Student: The target is a VapC family toxin of a type II toxin-antitoxin system, from an Omnitrophica bacterium: MGIFEMNGYLLDTHIRIWYLYGSDRITEQTKTIMESTSSDCWISPISVREIGVLTMKGKITLESDLRDWVERTLSILPLRIAPLNLEISIRSCEIDLATGDPADHIILATAEVLDLHLITADQALLEQKYVKALF

The starting design is a 91-residue minibinder: SIEMLRKALEISEKILDILQKKNGDIASKILKILAEIVRELIRITEEAIKVASEEDRKKLEKIAKRLRDLLHATIVRKNKVNGLYLDNFDN

Co-folded model of the target and the binder:
């Protein structure tokens, strides 16, 4: 019941994939947040790009092209789409994060600028001090 | 009422159980509709929890948990009917 607040949550790429495919790595807290109708859940366009990159590297296999996959998965689990705007882009370059992965910088900046909690299993994102991160 | 929510939950669980063995476009469409129904039941249950007595709240919270588990299982089954499978991603 600790999720009755009207706070927003930004989901990183792995959280969305694990949920959609039934991974037992998803925590009960994360499932409750994603499945509550009072939760305000978001995804960044950079996470969609990350799914595409994972497919190109052979790390995951989608049964359809990326556009069709995105449309189908959003239709069954609707999420808000965060903007990728100038403020987020600038802020992503100012954040001091242990990883050099540009997607992580953008995801973190998105959560900070939009005042969202971050749901992630990535240790670097869990350890940073810019936003509340949980898993 | 709580008993109506419990009955709706049980019917929805039976529908998913039947669909565990069905494939194809019709099954996929029914699974989408089931997910929408379960999401609405979650909404109704969450609203009822806000105004419930402590005794009723405990019952409703158990129903809400089962509904959330059902929503997740329904979504996963629909993805499997669509042929989406990421076995190696978990390891």
């Amino acid at each position: 019941m600790g999720i009755f607040e009207m706070n927003g949550y930004l989901l990183d790429t792995h959280i969305r994939i694990w949920y959609l495919y039934g991974s037992d790595r998803i925590t009960e807290q994360t499932k409750t947040i994603m499945e509550s109708t009072s939760s305000d859940c978001w995804i960044s366009p950079i996470s969609v790009r990350e799914i595409g990159v994972l497919t190109m590297k052979g790390k995951i296999t989608l049964e359809s092209d990326l556009r069709d996959w995105v449309e189908r998965t959003l239709s069954i689990l609707p999420l808000r789409i965060a903007p990728l705007n100038l403020e987020i882009s600038i802020r992503s370059c100012e954040i001091d994060l242990a990883t050099g992965d540009p997607a992580d910088h953008i995801i973190l900046a998105t959560a900070e600028v939009l005042d969202l909690h971050l749901i992630t299993a990535d240790q670097a994102l869990l350890e940073q001090k810019y936003v509340k991160a949980l898993f | 009422s709580i008993e109506m929510l419990r009955k709706a939950l049980e019917i929805s669980e039976k529908i998913l159980d039947i669909l565990q063995k069905k494939n194809g476009d019709i099954a996929s469409k029914i699974l989408k509709i089931l997910a929408e129904i379960v999401r609405e039941l979650i909404r109704i249950t969450e609203e009822a929890i806000k105004v419930a007595s402590e005794e009723d709240r405990k019952k409703l919270e158990k129903i809400a948990k089962r509904l959330r588990d059902l929503l997740h299982a329904t979504i996963v089954r629909k993805n499997k009917v669509n042929g989406l499978y990421l076995d190696n991603f978990d390891n």

Where do they meet?

Tutor: The binder's second and third helices lie against target helices bearing Y19, E35 and I76, and its tail loop reaches target W18, Y21, I60 and W69. Every structure and outcome here is computed, not measured. Mutated positions belong to the binder, and the residues they touch belong to the target.

Student: The first step is L to F at position 84, where leucine rests against Y21, L62, E63 and W69. What happens?

Tutor: No real change is expected, so the starting design stays. The ring touches Y21, I60 and L62, apparently trading one hydrophobic fit for another.

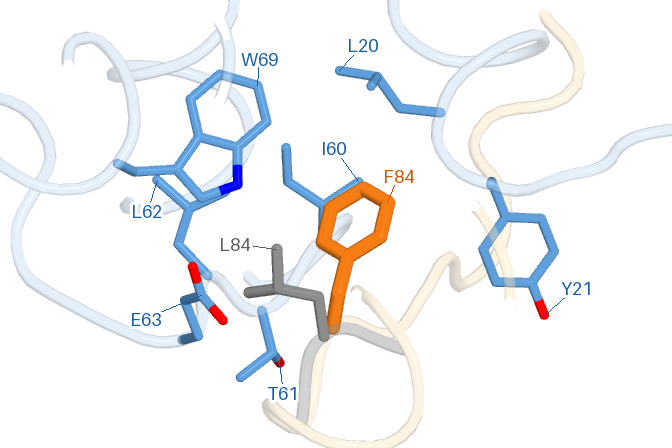
L to F at binder position 84 near target Y21, L62 and W69, with the old side chain gray, the new one orange and target residues blue. Each close-up shows one of several predicted models, with close polar atoms joined by dashes; the text follows the consensus of the predictions, so the two can differ.

Student: Next come R to Q at position 39, L to M at 86 and N to G at 88. R39 hydrogen-bonds to I76's backbone and touches P78, L86 meets Y21 and I60, and N88 grazes K59.

Tutor: The prediction hardly moves. Glutamine keeps the hydrogen bond and methionine keeps leucine's partners while adding I17, so the essentials seem preserved.

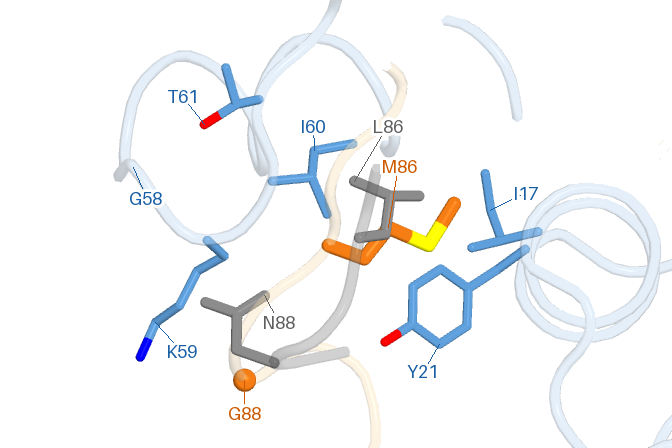
L to M at position 86 and N to G at 88, near target I17, Y21, K59 and I60.

Student: What about R to L at position 68, L to Y at 84 and Y to F at 85? R68 lies against T32 and E35, L84 has its original partners, and Y85 brushes Y21 and T61.

Tutor: These are expected to hurt badly. No reliable binding arrangement emerges, so contacts cannot explain the loss or single out a mutation.

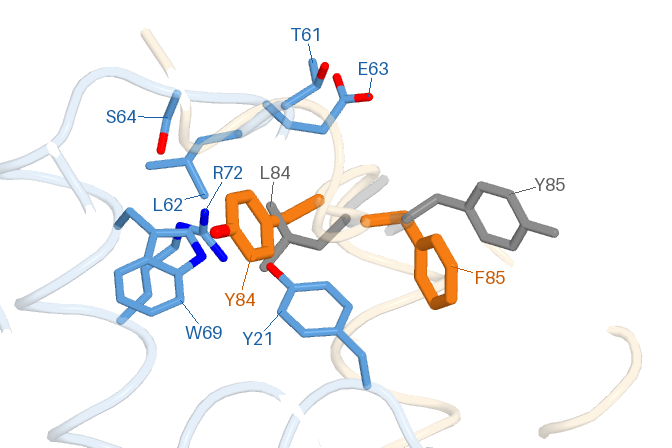
L to Y at position 84 and Y to F at 85, laid onto the earlier design's pose near target Y21, T61 and W69.

Student: Then R to F at position 43, K to F at 78 and L to F at 84? R43 touches T37, K78 touches I76, and L84 is as before.

Tutor: They are expected to help greatly, and this becomes the best design so far. F43 and F78 keep those partners, while F84 settles against W69, R72 and T73. Binder K32 gains S75 and I76, and binder N82 hydrogen-bonds to R72. Better hydrophobic coverage is a plausible reason, but the credit is shared, and F84 alone made no difference.

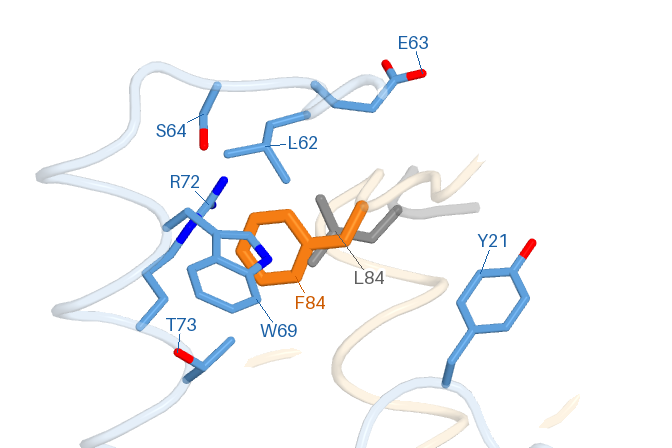
L to F at position 84, near target W69, R72 and T73.

Student: From there, F to L at position 43, whose ring touches T37?

Tutor: The outlook is about the same. Leucine also reaches T37, suggesting that a ring is unnecessary here.

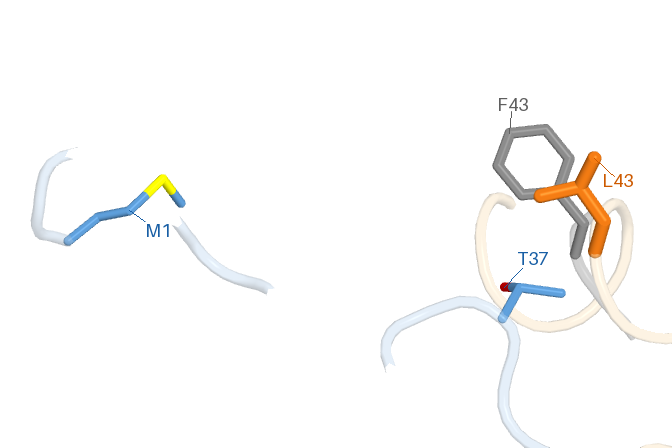
F to L at position 43, near target M1 and T37.

Student: Consider R to H at position 39, L to Q at 71 and D to L at 90. R39 bonds to I76's backbone, L71 touches E35, and D90 has a hydrogen bond to W18 and a salt bridge to R25.

Tutor: The set is expected to hurt severely. H39 and Q71 scarcely reach the target. L90 touches H14 and W18 and bonds to R25 through its backbone, but cannot form a salt bridge. Any of these losses could contribute.

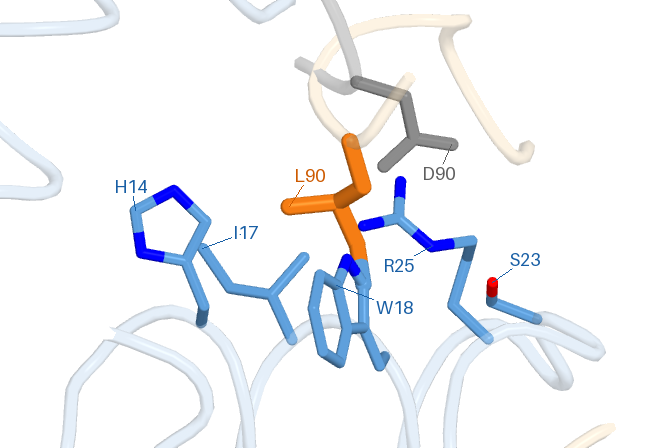
D to L at position 90, near target H14, W18 and R25.

Student: And H to F at position 72, F to W at 78 and L to K at 86? H72 bonds to Y19's backbone and touches K31, F78 covers I76, and L86 sits among I17, Y21 and I60.

Tutor: Expect these to hurt a great deal. F72 stays against Y19 but cannot hydrogen-bond, W78 adds R72, and K86 merely grazes T61. A charged side chain probably suits leucine's hydrophobic site poorly, though its effect is not isolated.

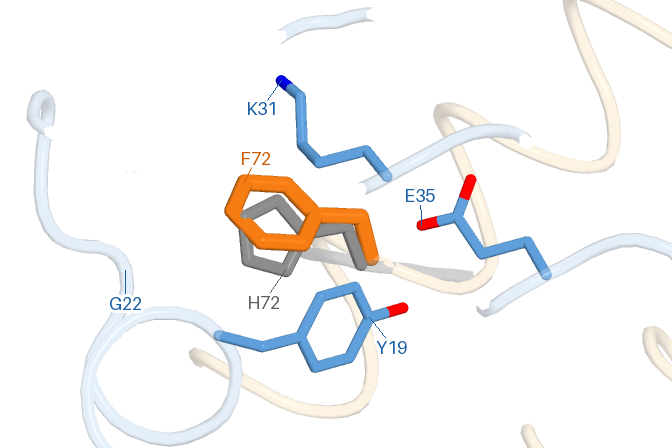
H to F at position 72, near target Y19, G22 and K31.

Student: Now L to F at position 31, Y to F at 85 and F to V at 89. L31 skims I76, Y85 touches T61 and E63, and F89 contacts H14, I17, W18 and I60.

Tutor: Little difference is predicted. All three new side chains make only glancing contact. The contacts don't explain why giving up F89's packing is tolerated.

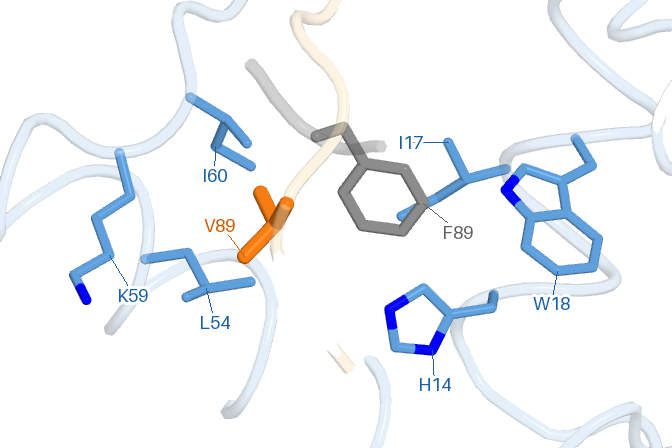
F to V at position 89, near target H14, I17, W18 and I60.

Student: How about N to R at position 82, G to M at 83 and L to M at 86? N82 bonds to R72, G83 is just within reach of E63, and L86 meets I17, Y21 and I60.

Tutor: They are expected to leave things level. M83 gains Y21, L62, E63 and W69, and M86 keeps leucine's partners. But the bond to R72 disappears and binder F84 leaves W69, so gains and losses may cancel.

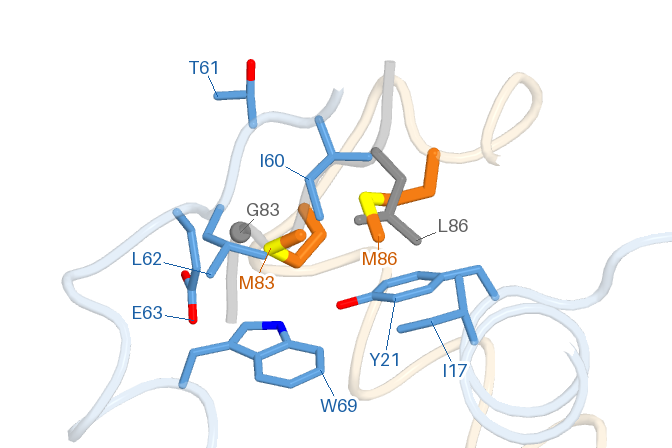
L to M at position 86 and G to M at 83, near target Y21, I60, L62 and W69.

Student: What of K to E at position 59? This binder lysine has no lasting target contact.

Tutor: It should neither help nor hurt. Glutamate has none either, so the reversed charge is probably too remote to matter.

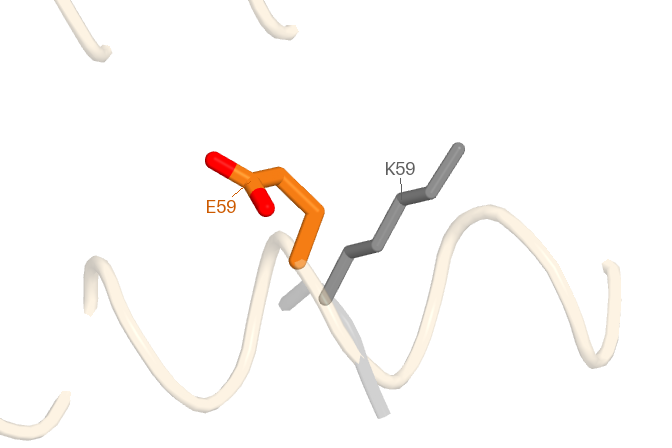
K to E at position 59, with no target residue close enough to draw.

Student: Take R to P at position 39, Y to Q at 85 and N to S at 88. R39 bonds to I76's backbone, Y85 touches T61 and E63, and N88 grazes K59.

Tutor: This is expected to hurt substantially. All three replacements touch only lightly, and binder K32 loses S75 and I76. Proline cannot donate arginine's hydrogen bond and tends to distort helices, making it a likely contributor.

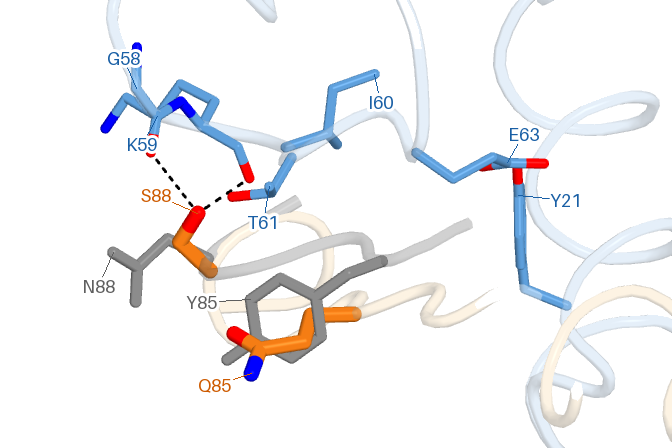
Y to Q at position 85 and N to S at 88, near target K59, T61 and E63.

Student: Next, K to L at position 32, V to F at 76 and L to T at 86. K32 touches S75 and I76, binder V76 touches Y21, and L86 meets I17, Y21 and I60.

Tutor: Together they are expected to hurt heavily. L32 keeps its partners and F76 adds G22, but T86 retains only Y21, and binder K65 loses its salt bridge to E28. Threonine may be too short and polar for that site.

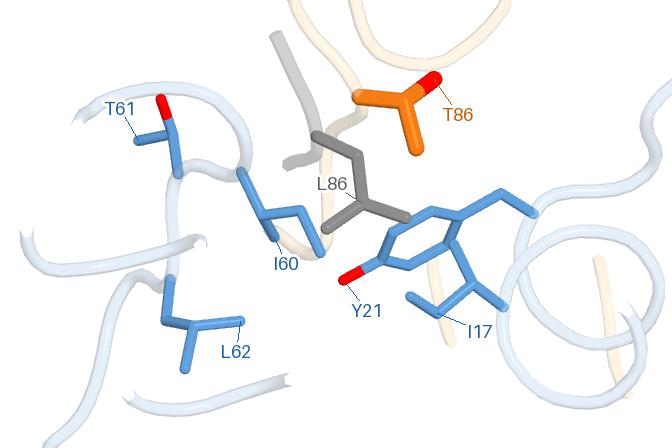
L to T at position 86, near target I17, Y21 and I60.

Student: And L to I at position 86 alone, starting from those same contacts?

Tutor: The expected result is a tie. Isoleucine keeps all of them and adds L62, consistent with a site that accepts sizeable hydrophobic side chains.

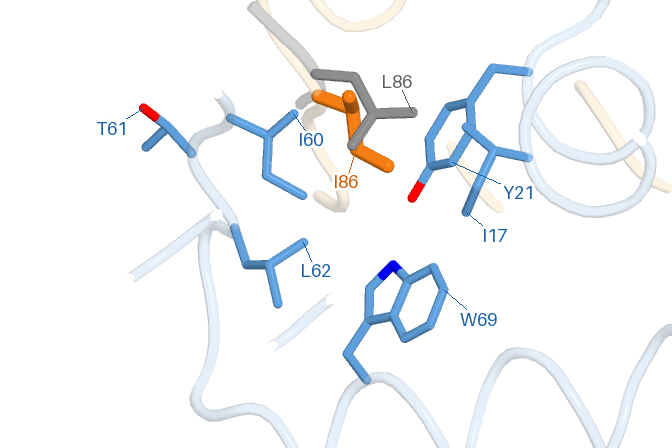
L to I at position 86, near target I17, Y21, I60 and L62.

Student: Then E to D at position 46, D to H at 87 and D to K at 90? E46 hydrogen-bonds to S36 and T37, D87 skims K59, I60 and T61, and D90 holds W18 and R25.

Tutor: These are expected to hurt. The shorter D46 bonds only to T37, H87 remains peripheral, and K90 loses aspartate's bonds while bringing positive charge near R25. Weaker polar anchoring is the likely cost.

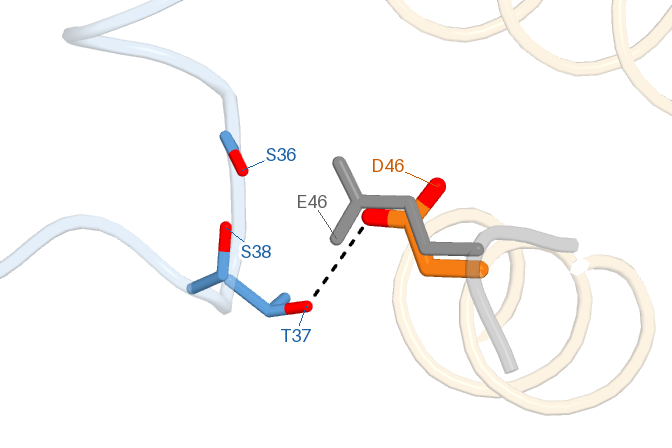
E to D at position 46, near target S36, T37 and S38.

Student: What about F to K at position 43, H to Q at 72 and F to L at 84? F43 touches T37, H72 bonds to Y19's backbone, and F84 meets W69, R72 and T73.

Tutor: No appreciable shift is expected. K43 still touches T37, Q72 keeps the backbone bond and adds another to K31, and L84 retains W69 and R72. Each seems to cover its predecessor's role. That hints that F78 matters in the earlier gain, though it is never tested alone.

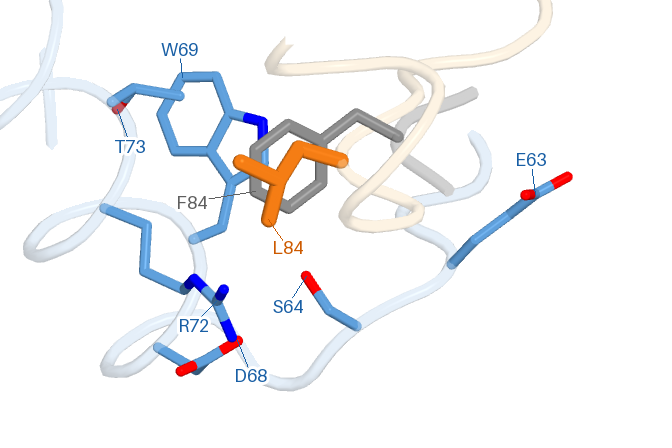
F to L at position 84, near target W69, R72 and T73.

Student: Now S to N at position 53, N to V at 79 and Y to K at 85. S53 has no regular contact, N79 bonds to L20's backbone, and Y85 touches T61 and E63.

Tutor: The combination is expected to help, and becomes the best design so far. V79 nestles against L20 and Y21, K85 forms a salt bridge with E63, and N53 stays clear of the target. Hydrophobic fit and charge pairing could both contribute.

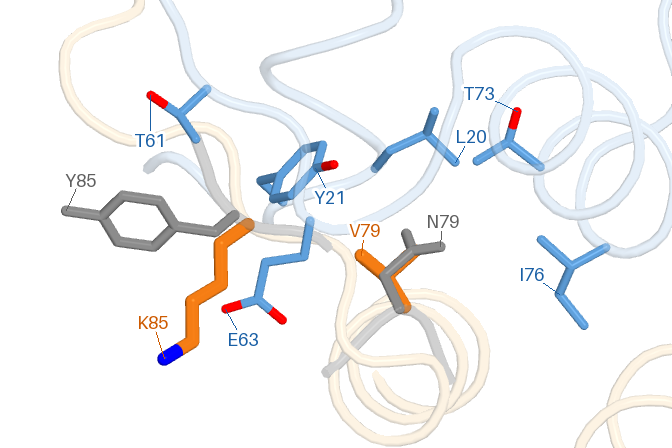
Y to K at position 85 and N to V at 79, near target L20, Y21 and E63.

Student: From that design, I to W at position 75, V to A at 79 and D to E at 87? I75 touches Y19 and I76, V79 touches L20 and Y21, and D87 skims the loop around I60.

Tutor: They are expected to hurt sharply. W75 keeps its partners and E87 gains a backbone bond to K59, but A79 hardly reaches L20. Binder K32 and K65 also lose their contacts. Tryptophan's bulk may shift the helix while alanine leaves a gap.

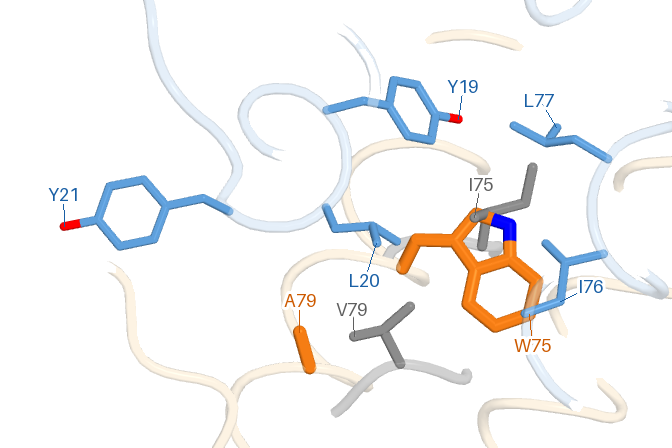
I to W at position 75 and V to A at 79, near target Y19, L20 and I76.

Student: And L to M at position 86 by itself, where leucine meets I17, Y21 and I60?

Tutor: It is expected to help, giving a new best design so far. Methionine keeps I17 and Y21 and exchanges I60 for L62 and W69, while binder F89 gains T13 and I51. Its flexible chain may let the loop seat better. Earlier combinations containing it came out level and it did not reach W69 there, so the benefit probably depends on its neighbors.

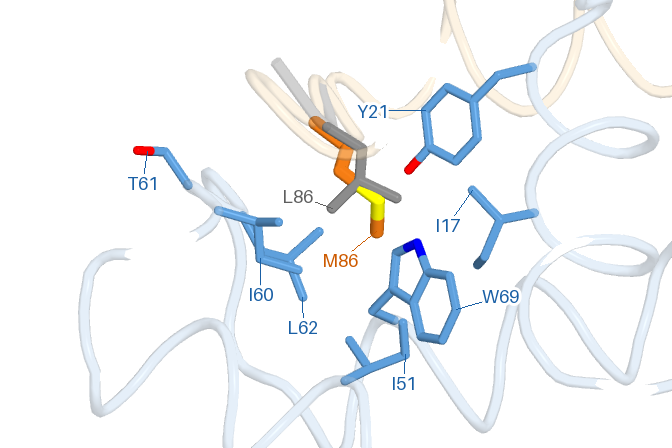
L to M at position 86, near target I17, Y21, L62 and W69.

Student: Then F to Y at position 78, F to W at 84 and F to W at 89? F78 touches R72 and I76, F84 lies by W69 with a backbone bond to Y21, and F89 sits among T13, H14, I17, W18, I51 and I60.

Tutor: These are expected to hurt, so they are dropped. Y78 keeps its partners, but W84 loses the backbone bond, and W89 trades T13, W18, I51 and I60 for L54 and K59. The larger rings may unseat the loop.

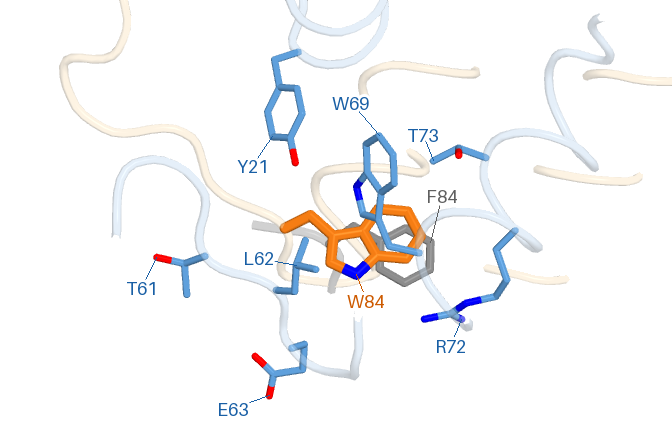
F to W at position 84, near target Y21, L62, W69 and R72.

Student: Which design comes out best overall?

Tutor: The one carrying F43, N53, F78, V79, F84, K85 and M86, with a confidently modelled interface and predicted binding far better than the start: SIEMLRKALEISEKILDILQKKNGDIASKILKILAEIVRELIFITEEAIKVANEEDRKKLEKIAKRLRDLLHATIVRFVKVNGFKMDNFDN

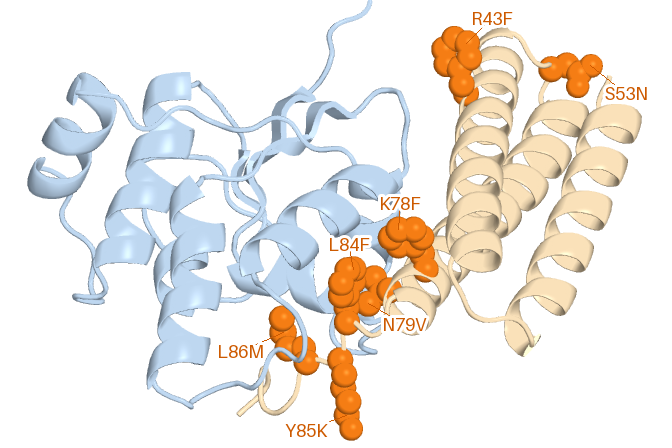
The final complex, with the target pale blue, the binder pale orange and side chains that differ from the start as orange spheres.

Student: So what does this target want from a binder?

Tutor: The predictions favor hydrophobic contact flanked by polar anchors. On the binder's third helix, that means I75 and F78 over target I76, and V79 against target L20 and Y21. In the loop, it means phenylalanine or leucine at 84 beside target W69, and a sizeable hydrophobic residue at 86, with methionine best in the final setting. F89 fills the area around target I17 and W18, though valine is tolerated in one combination.

The favored polar anchors are hydrogen-bond donors at binder 39 and 72 that reach the target backbone, E46 for target S36 and T37, K85 near target E63, and D90 for target W18 and R25. Binder positions 43 and 59 are tolerant.

The predictions argue against proline or histidine at 39, lysine or threonine at 86, alanine at 79, losing the acid at 90, and tryptophan at 75, 78, 84 or 89. Those warnings all come from combined mutations, so each one alone remains uncertain.